Engineer: A loop tyrosine, surrounded by all three heavy-chain CDRs of an antibody Fv, marks this site on a PIN domain-containing protein from the TACK group.

The target is: MLLESDVFIAYMKKEDWLKKVATAIIDAVEKGRLRPVQASTEVFHELYYVFSDYAPLQTIMANEAKIATIKNLNYIAPEYITYLTALSIMDTYGITSIFDAIYAATALSANVPDHTIISTDEKYDFIKGLKRIDPQKLKI

The starting Fv is: VH: QVQLKESGPGLVQPSQTLSLTCTVSGFSLTDYRMNWVRQATGRGLEWMGGVLLDGSAAYNSALKSRLTITRDTSKSQVFLKMHSLQSEDTATYYCARDFRLDSRYRMGASAWGQGTTVTVSS VL: DIQMTQSPASLSASLGETVTIECRASEDIFNKLAWYQQKPGKSPQLLIYNANNLETGVPSRFSGSGSGTQYSLKINSLQSEDVASYFCQHHYGTLRTFGGGTKLELK

Predicted complex (target, then binder):
């Protein structure tokens, strides 16, 4: 299963409505209770994009370094086909975020065999072949 | 319910220091970027500066030398101090809250206070 | 600081007309642009965020467009309640800058 950026955003913030759930998921990943769990390396790019208007660069660097050290979390780097698949998803389903489309394309790849994404974003429910689990409903 | 309220002196003398407080309710300051914006009568909006998510501040470069913006998250307050007031600083002063940072990425001042009018006159 | 140039400074139009307000940034702001409406004696209100997304409760006759350094606010079928001042603002990075504003009046 693939963790989407909303889990990481909530985990990085001091307070967030999803913070307790995100922290529990990351703890379960680190202790091996939830596996296999993966993320896209595009999460680092999106976190910069989202935080850059809210926090100085040094704060962003510290938070991304923390994400990079999560034990037992496997990162998948996009290949060129991931990007082309993401554009096709954007066109087919009217998705406007390239990041959301990359996560969908990654979750639909052979690297994520269960084709499952952990996200609060209901837009993933409409993508053929993709299963979404709300982080709040994930059994850990 | 989200509320923002500016408070401070209505009349100050030239060369004095302005101190304004924005008191907020219905949300946590740790989740939001906050802004101070002023408007002289019949003039446009001027972004003065803001407090970022980590509590650091960003400033309009024209005001930076005399402006300090801070917050106290436990009191739900954002502060503005501006030194060396002149008549040109006569304006309505607003505090404004940006959207919460989340994966939907929306940016802009989605909530505003009513403003407080400050007159700089001897 | 990124400069924002807004035009026209004032605009007169009749009810039912379509009006367009322009905003130019001194450098690329990557669609990180907001539009605000301010009615006389009131606080500003957010109309459009991220260049082209309507804020909740904003009528669909308002629309935003543009990219790079050039952005526009369009008001279709002008209504009397649209008499206001309009401001663009970039939100790229930690700094913000408003455009000079456009005062919209009825003919």
């Amino acid at each position: 299963m693939l963790l989407e950026s909303d889990v990481f955003i909530a985990y990085m913030k001091k307070e967030d409505w999803l913070k307790k759930v995100a922290t529990a998921i990351i703890d379960a990943v680190e202790k091996g209770r939830l596996r296999p769990v993966q993320a896209s390396t595009e999460v680092f790019h999106e976190l910069y994009y989202v935080f850059s208007d809210y926090a100085p660069l040094q704060t962003i660097m510290a938070n991304e370094a923390k994400i990079a050290t999560i034990k037992n979390l496997n990162y998948i780097a996009p290949e060129y086909i991931t990007y082309l698949t993401a554009l096709s998803i954007m066109d087919t389903y009217g998705i406007t975020s390239i990041f959301d489309a990359i996560y969908a394309a990654t979750a639909l790849s052979a690297n994520v065999p269960d084709h499952t994404i952990i996200s609060t974003d209901e837009k993933y429910d409409f993508i053929k072949g993709l299963k979404r689990i709300d982080p709040q409903k994930l059994k850990i | 319910q989200v509320q923002l309220k500016e408070s401070g002196p209505g009349l100050v003398q030239p060369s004095q220091t302005l101190s304004l407080t924005c008191t907020v309710s219905g949300f946590s300051l740790t989740d939001y970027r906050m802004n101070w914006v002023r408007q002289a009568t019949g003039r446009g909006l001027e972004w003065m500066g803001g407090v970022l998510l980590d509590g650091s501040a960003a400033y309009n470069s024209a005001l930076k030398s005399r402006l300090t913006i801070t917050r106290d998250t436990s009191k739900s307050q954002v502060f503005l101090k501006m030194h060396s007031l002149q008549s040109e600083d006569t304006a309505t002063y607003y505090c404004a809250r940006d959207f919460r940072l989340d994966s939907r990425y929306r940016m802009g001042a989605s909530a505003w206070g009513q403003g407080t009018t400050v007159t700089v006159s001897s | 600081d990124i400069q924002m140039t807004q035009s026209p400074a004032s605009l007169s139009a009749s009810l039912g007309e379509t009006v367009t307000i322009e905003c130019r940034a001194s450098e690329d702001i990557f669609n990180k642009l907001a539009w605000y409406q301010q009615k006389p004696g009131k606080s500003p209100q957010l109309l459009i965020y991220n260049a082209n997304n309507l804020e909740t409760g904003v009528p669909s006759r308002f629309s935003g467009s543009g990219s790079g350094t050039q952005y526009s606010l369009k008001i279709n079928s002008l209504q009397s309640e649209d008499v206001a001042s309009y401001f663009c603002q970039h939100h790229y990075g930690t700094l913000r800058t408003f455009g000079g504003g456009t005062k919209l009046e009825l003919k």

Analyst: That tyrosine is Y54, and its neighbour D53 meets both antibody chains. Target residues have no prefix, H: and L: mark the heavy and light chains, and numbering is sequential along each. All structures and binding effects here come from computation, not laboratory measurement.

Engineer: What does H:L53W do in CDR-H2?

Analyst: It is predicted to weaken binding. The leucine rests against Y54, and their backbones share a hydrogen bond. Tryptophan may be too bulky, but the variant has no reliable pose to show it.

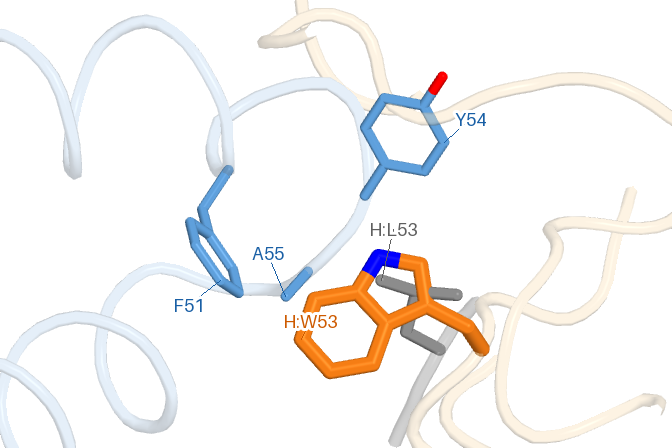
H:L53W laid onto the earlier pose, with the old side chain gray, the new one orange and target residues F51, Y54 and A55 blue. Throughout, dashed lines are the polar contacts of just the one model drawn; a bond that most other predictions lack is treated as absent in the text.

Engineer: And H:R33H in CDR-H1?

Analyst: Affinity is expected to fall. Arginine hydrogen-bonds to the D53 backbone and lies against Y54. The shorter histidine may not reach, though its placement is uncertain.

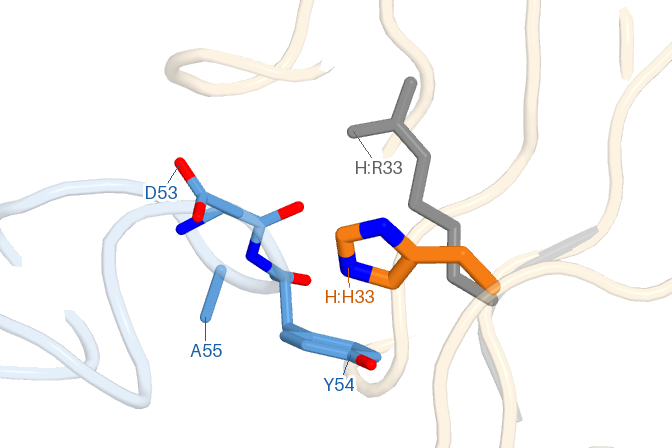
H:R33H laid onto the earlier pose, beside target D53, Y54 and A55.

Engineer: What about H:S103K in CDR-H3?

Analyst: This mutation is predicted to strengthen binding, and it enters the working design, the baseline for the next round. Serine only grazes the target, whereas lysine lies along E4, D6 and I9 and forms salt bridges with E4 and D100. A long, positive side chain appears to suit this acidic patch.

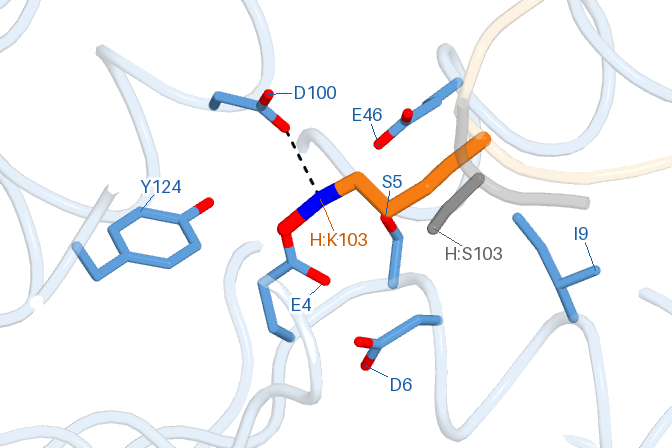
H:S103K among target E4, D6, I9, E46 and D100.

Engineer: How does H:L53F fare?

Analyst: It is expected to reduce affinity. Phenylalanine keeps leucine's packing with F51 and Y54 and its backbone bond, and also reaches K13. These contacts don't explain the decline, though both aromatic replacements suggest limited room.

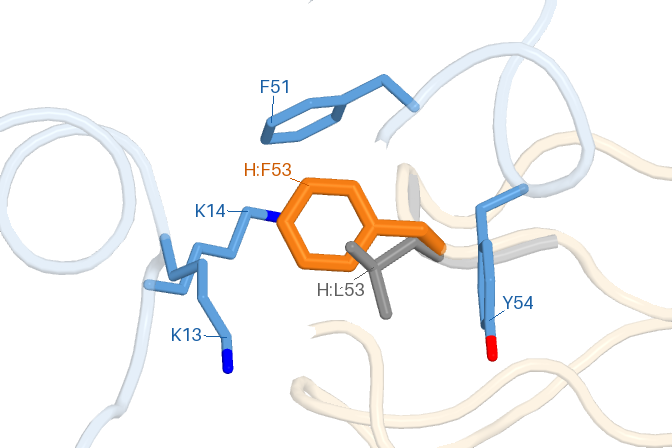
H:L53F beside target K13, F51 and Y54.

Engineer: Suppose H:L101K and H:Y105W come together in CDR-H3.

Analyst: Predicted binding weakens sharply. H:L101 sits against K13, V50, F51 and Y54, while H:Y105 covers Y49 and V50 and hydrogen-bonds to E46. The variant cannot be placed with confidence, and neither mutation can be blamed alone.

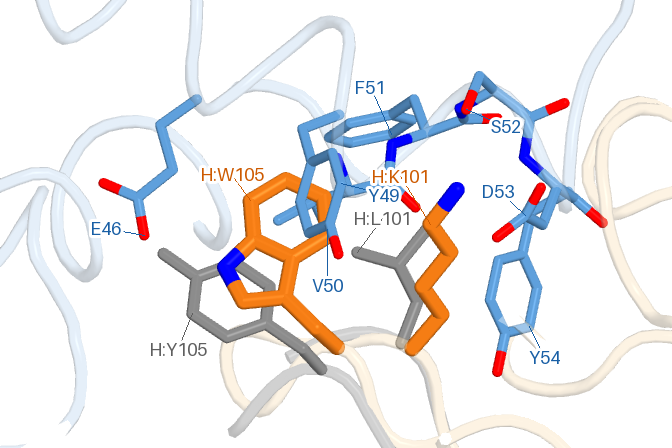
H:L101K and H:Y105W laid onto the earlier pose, near target E46, Y49, V50, F51 and Y54.

Engineer: In CDR-L3, what of L:Y92R with L:T94Y?

Analyst: The pair is expected to lower affinity. L:R92 only brushes D53, as the tyrosine does, and L:Y94 gains packing on P56, which threonine hardly reaches. Nothing in those contacts accounts for the loss.

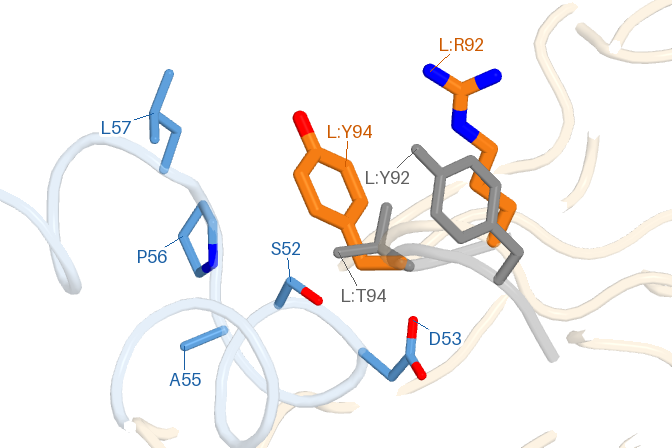
L:Y92R and L:T94Y near target D53, A55 and P56.

Engineer: What happens with H:Y105F?

Analyst: It is predicted to weaken binding. The ring still covers Y49 and V50 and now meets F99, but the hydrogen bond and packing with E46 disappear, and H:K103 loses its contact with D6. The tyrosine hydroxyl probably helps anchor this stretch of CDR-H3.

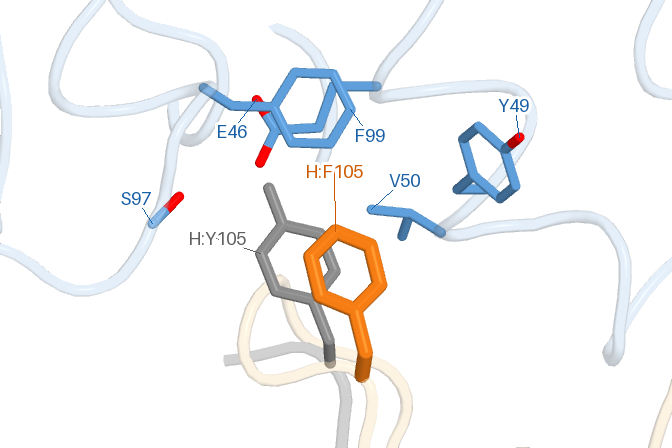
H:Y105F beside target E46, Y49, V50 and F99.

Engineer: And H:K103Q?

Analyst: Reduced affinity is expected, so lysine stays. Glutamine touches D6 but gives up the packing with E4 and I9 and the salt bridges to E4 and D100. A neutral amide seems a poor substitute for positive charge here.

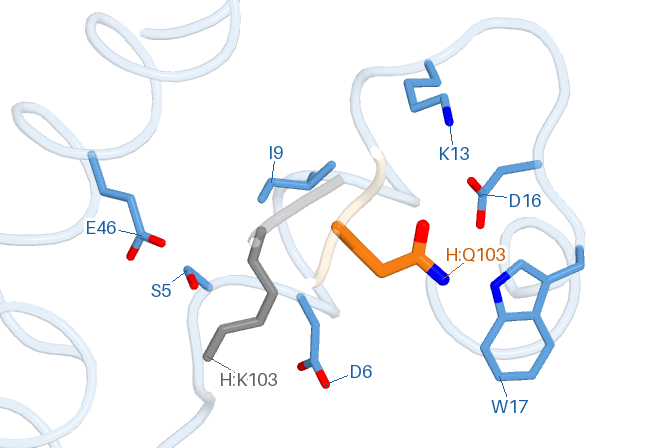
H:K103Q near target S5, D6, I9 and E46.

Engineer: How about H:L52Y in CDR-H2?

Analyst: The prediction is weaker binding. Tyrosine meets Y54, A55 and P56 just as leucine does, but H:L53 loses its backbone bond to Y54, and H:D54 comes off P56. The larger ring may displace its neighbours.

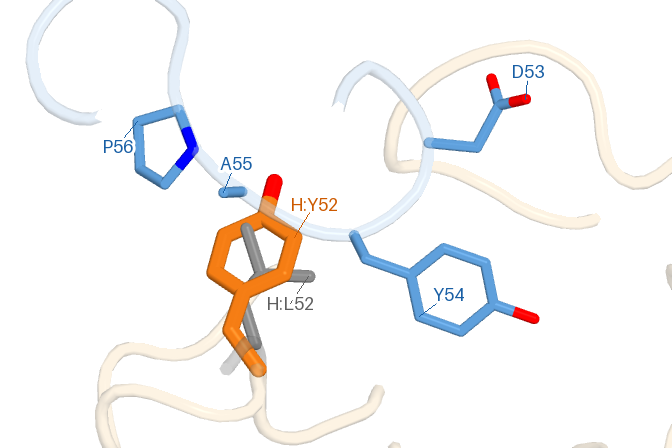
H:L52Y against target Y54, A55 and P56.

Engineer: What does H:S56N do in the same loop?

Analyst: It is expected to reduce affinity. Serine skims P56, and asparagine skims P56 and T59. Such faint contacts offer no clear reason.

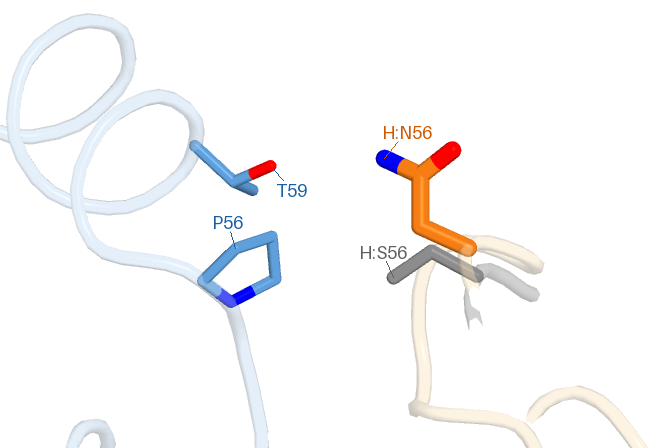
H:S56N near target P56 and T59.

Engineer: What about H:L101N?

Analyst: Binding is predicted to strengthen, and the working design takes the asparagine. It gives up leucine's packing with K13 and F51, but stays against V50 and Y54 and keeps the bond from its own backbone to K13. It adds hydrogen bonds to K13 and the V50 backbone, which suggests that this seemingly hydrophobic spot has polar partners that leucine cannot satisfy.

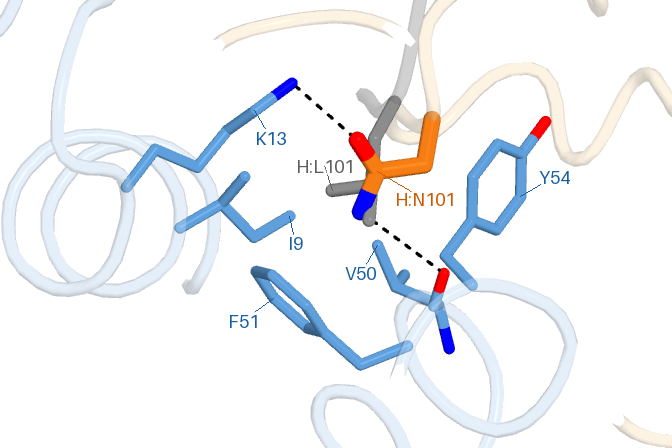
H:L101N among target K13, V50, F51 and Y54.

Engineer: How does H:L52R compare?

Analyst: It is expected to reduce affinity greatly. Packing with Y54, A55 and P56 persists, yet H:S28 loses its hydrogen bond to E15, H:D54 its packing with T59, and L:K32 its packing with D53. As with tyrosine, a larger residue here seems to disturb the fit elsewhere.

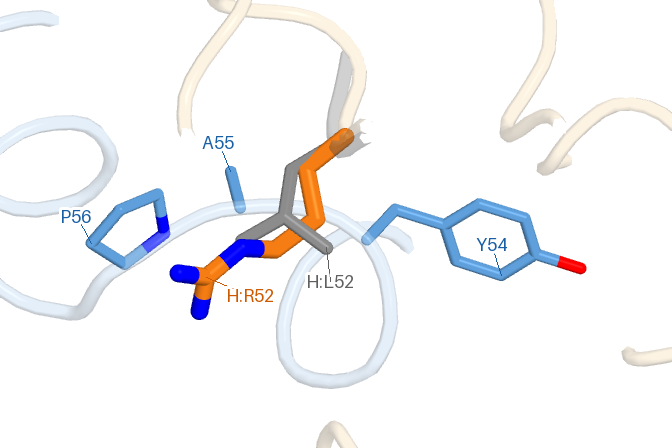
H:L52R against target Y54, A55 and P56.

Engineer: And H:S28L in CDR-H1?

Analyst: Much weaker binding is predicted. Leucine touches E15 but cannot replace serine's hydrogen bond to it, and the salt bridge from H:R100 to D16 also goes. A small polar group is probably a better neighbour for this carboxylate.

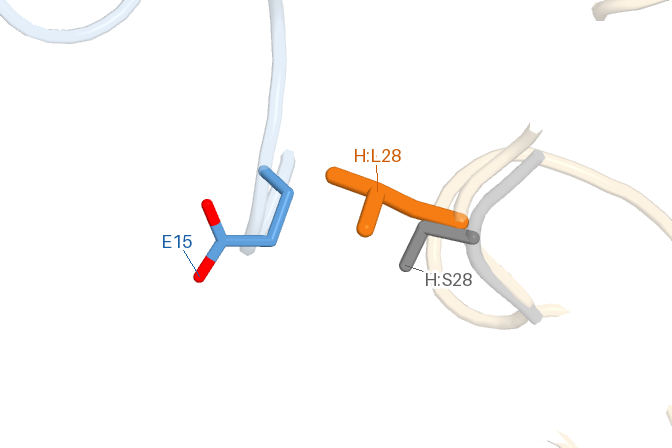
H:S28L beside target E15.

Engineer: What follows from H:T30D nearby?

Analyst: It is expected to enhance affinity and is carried forward. Aspartate keeps threonine's packing against K14, but trades a hydrogen bond to E15 for a close approach of like charges. Attraction to K14 might compensate, though the contacts themselves don't explain the gain.

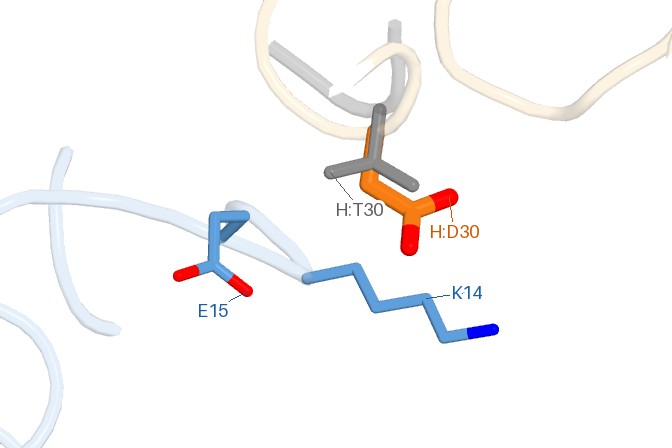
H:T30D beside target K14 and E15.

Engineer: What does H:N101P do?

Analyst: Proline is predicted to weaken binding. The backbone bond to K13 survives, and the ring meets F51 and Y54, but asparagine's additional hydrogen bonds vanish, along with the salt bridge from H:D31 to K13. That again points to the value of the amide.

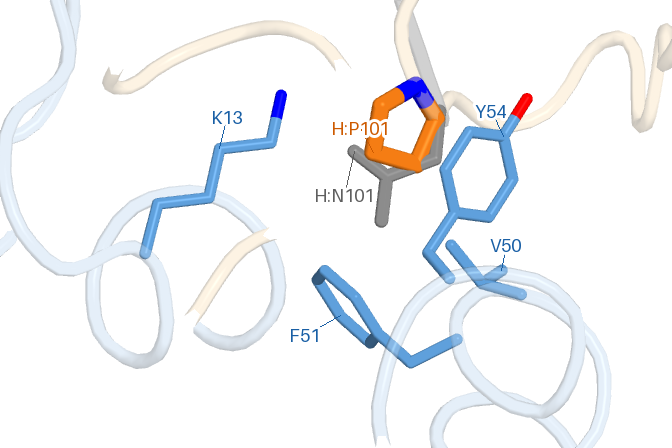
H:N101P among target K13, V50, F51 and Y54.

Engineer: How does a round pairing H:S110D with L:T94L turn out?

Analyst: Enhanced affinity is expected, and both join the working design. L:L94 settles against D53 and A55, which threonine only grazes, although H:L52 loses its packing with Y54. Neither H:S110 nor H:D110, in CDR-H3, holds a lasting target contact. The new packing may help, but the two effects cannot be separated.

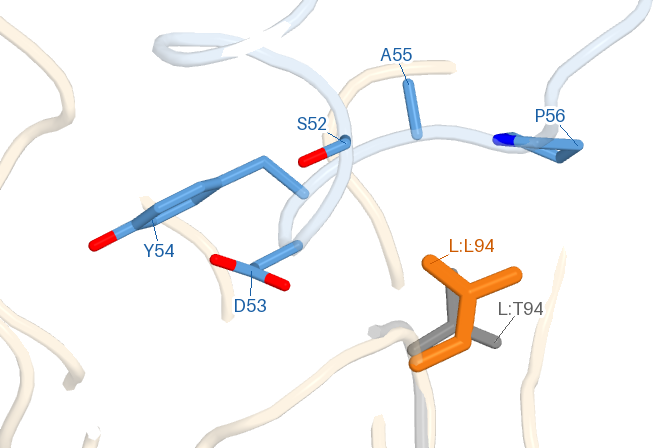
L:T94L near target D53, A55 and P56.

Engineer: And H:K103E?

Analyst: It is predicted to weaken binding severely. In the working design, lysine forms salt bridges with E4, E46 and D100 and hydrogen-bonds to S5. Glutamate keeps no stable contact, presumably because the acidic patch repels it. H:D31 also rearranges, losing its salt bridge to K13 and bonding to the backbones of K14 and E15.

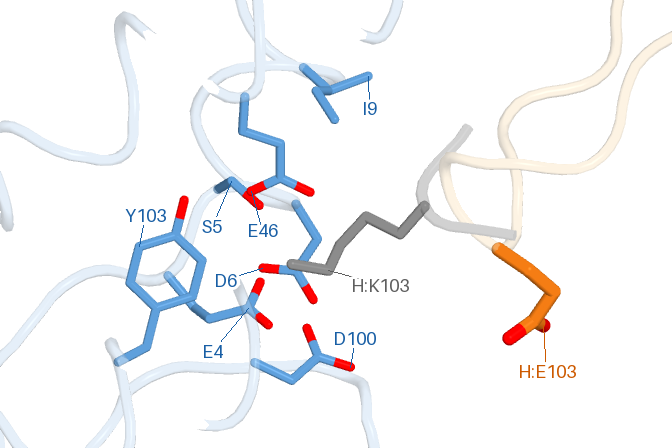
H:K103E with target E4, S5, D6, E46 and D100.

Engineer: Which design comes out best overall?

Analyst: The one carrying H:T30D, H:L101N, H:S103K, H:S110D and L:T94L. It is predicted to bind far more strongly than the start, with a confidently modelled interface.

Its sequence is: VH: QVQLKESGPGLVQPSQTLSLTCTVSGFSLDDYRMNWVRQATGRGLEWMGGVLLDGSAAYNSALKSRLTITRDTSKSQVFLKMHSLQSEDTATYYCARDFRNDKRYRMGADAWGQGTTVTVSS VL: DIQMTQSPASLSASLGETVTIECRASEDIFNKLAWYQQKPGKSPQLLIYNANNLETGVPSRFSGSGSGTQYSLKINSLQSEDVASYFCQHHYGLLRTFGGGTKLELK

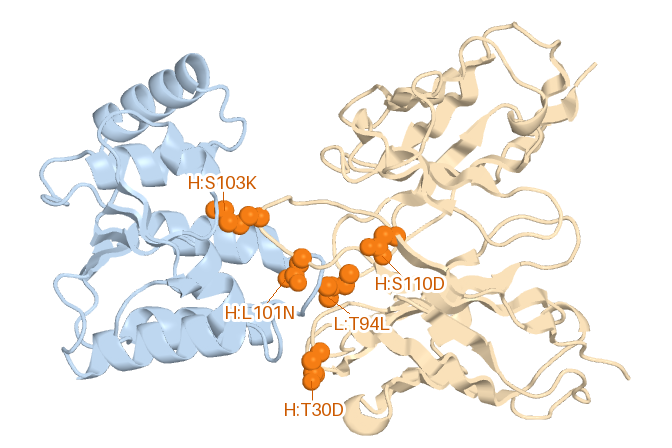
The whole final complex, with the target pale blue, the binder pale orange and side chains that differ from the start as orange spheres.

Engineer: So what does this target want from a binder?

Analyst: In CDR-H3, the predictions favor a long positive side chain, H:K103, for the patch of E4, E46 and D100. They prefer a small amide, H:N101, bonding to K13 and the V50 backbone, and a ring with a hydroxyl, H:Y105, reaching E46.

Around the Y54 loop, they favor the aliphatic H:L52 and H:L53 and the long reach of H:R33, while L:K32 and L:R96 hold D53 by its side chain and backbone. Beside K14 and E15, the small polar H:S28 and H:D30 are preferred. L:L94 and H:D110 have support only as a pair.

They argue against neutral or, especially, negative replacements for H:K103, proline for H:N101, leucine for H:S28, and bulkier residues for H:L52 or H:L53, even where local packing looks intact.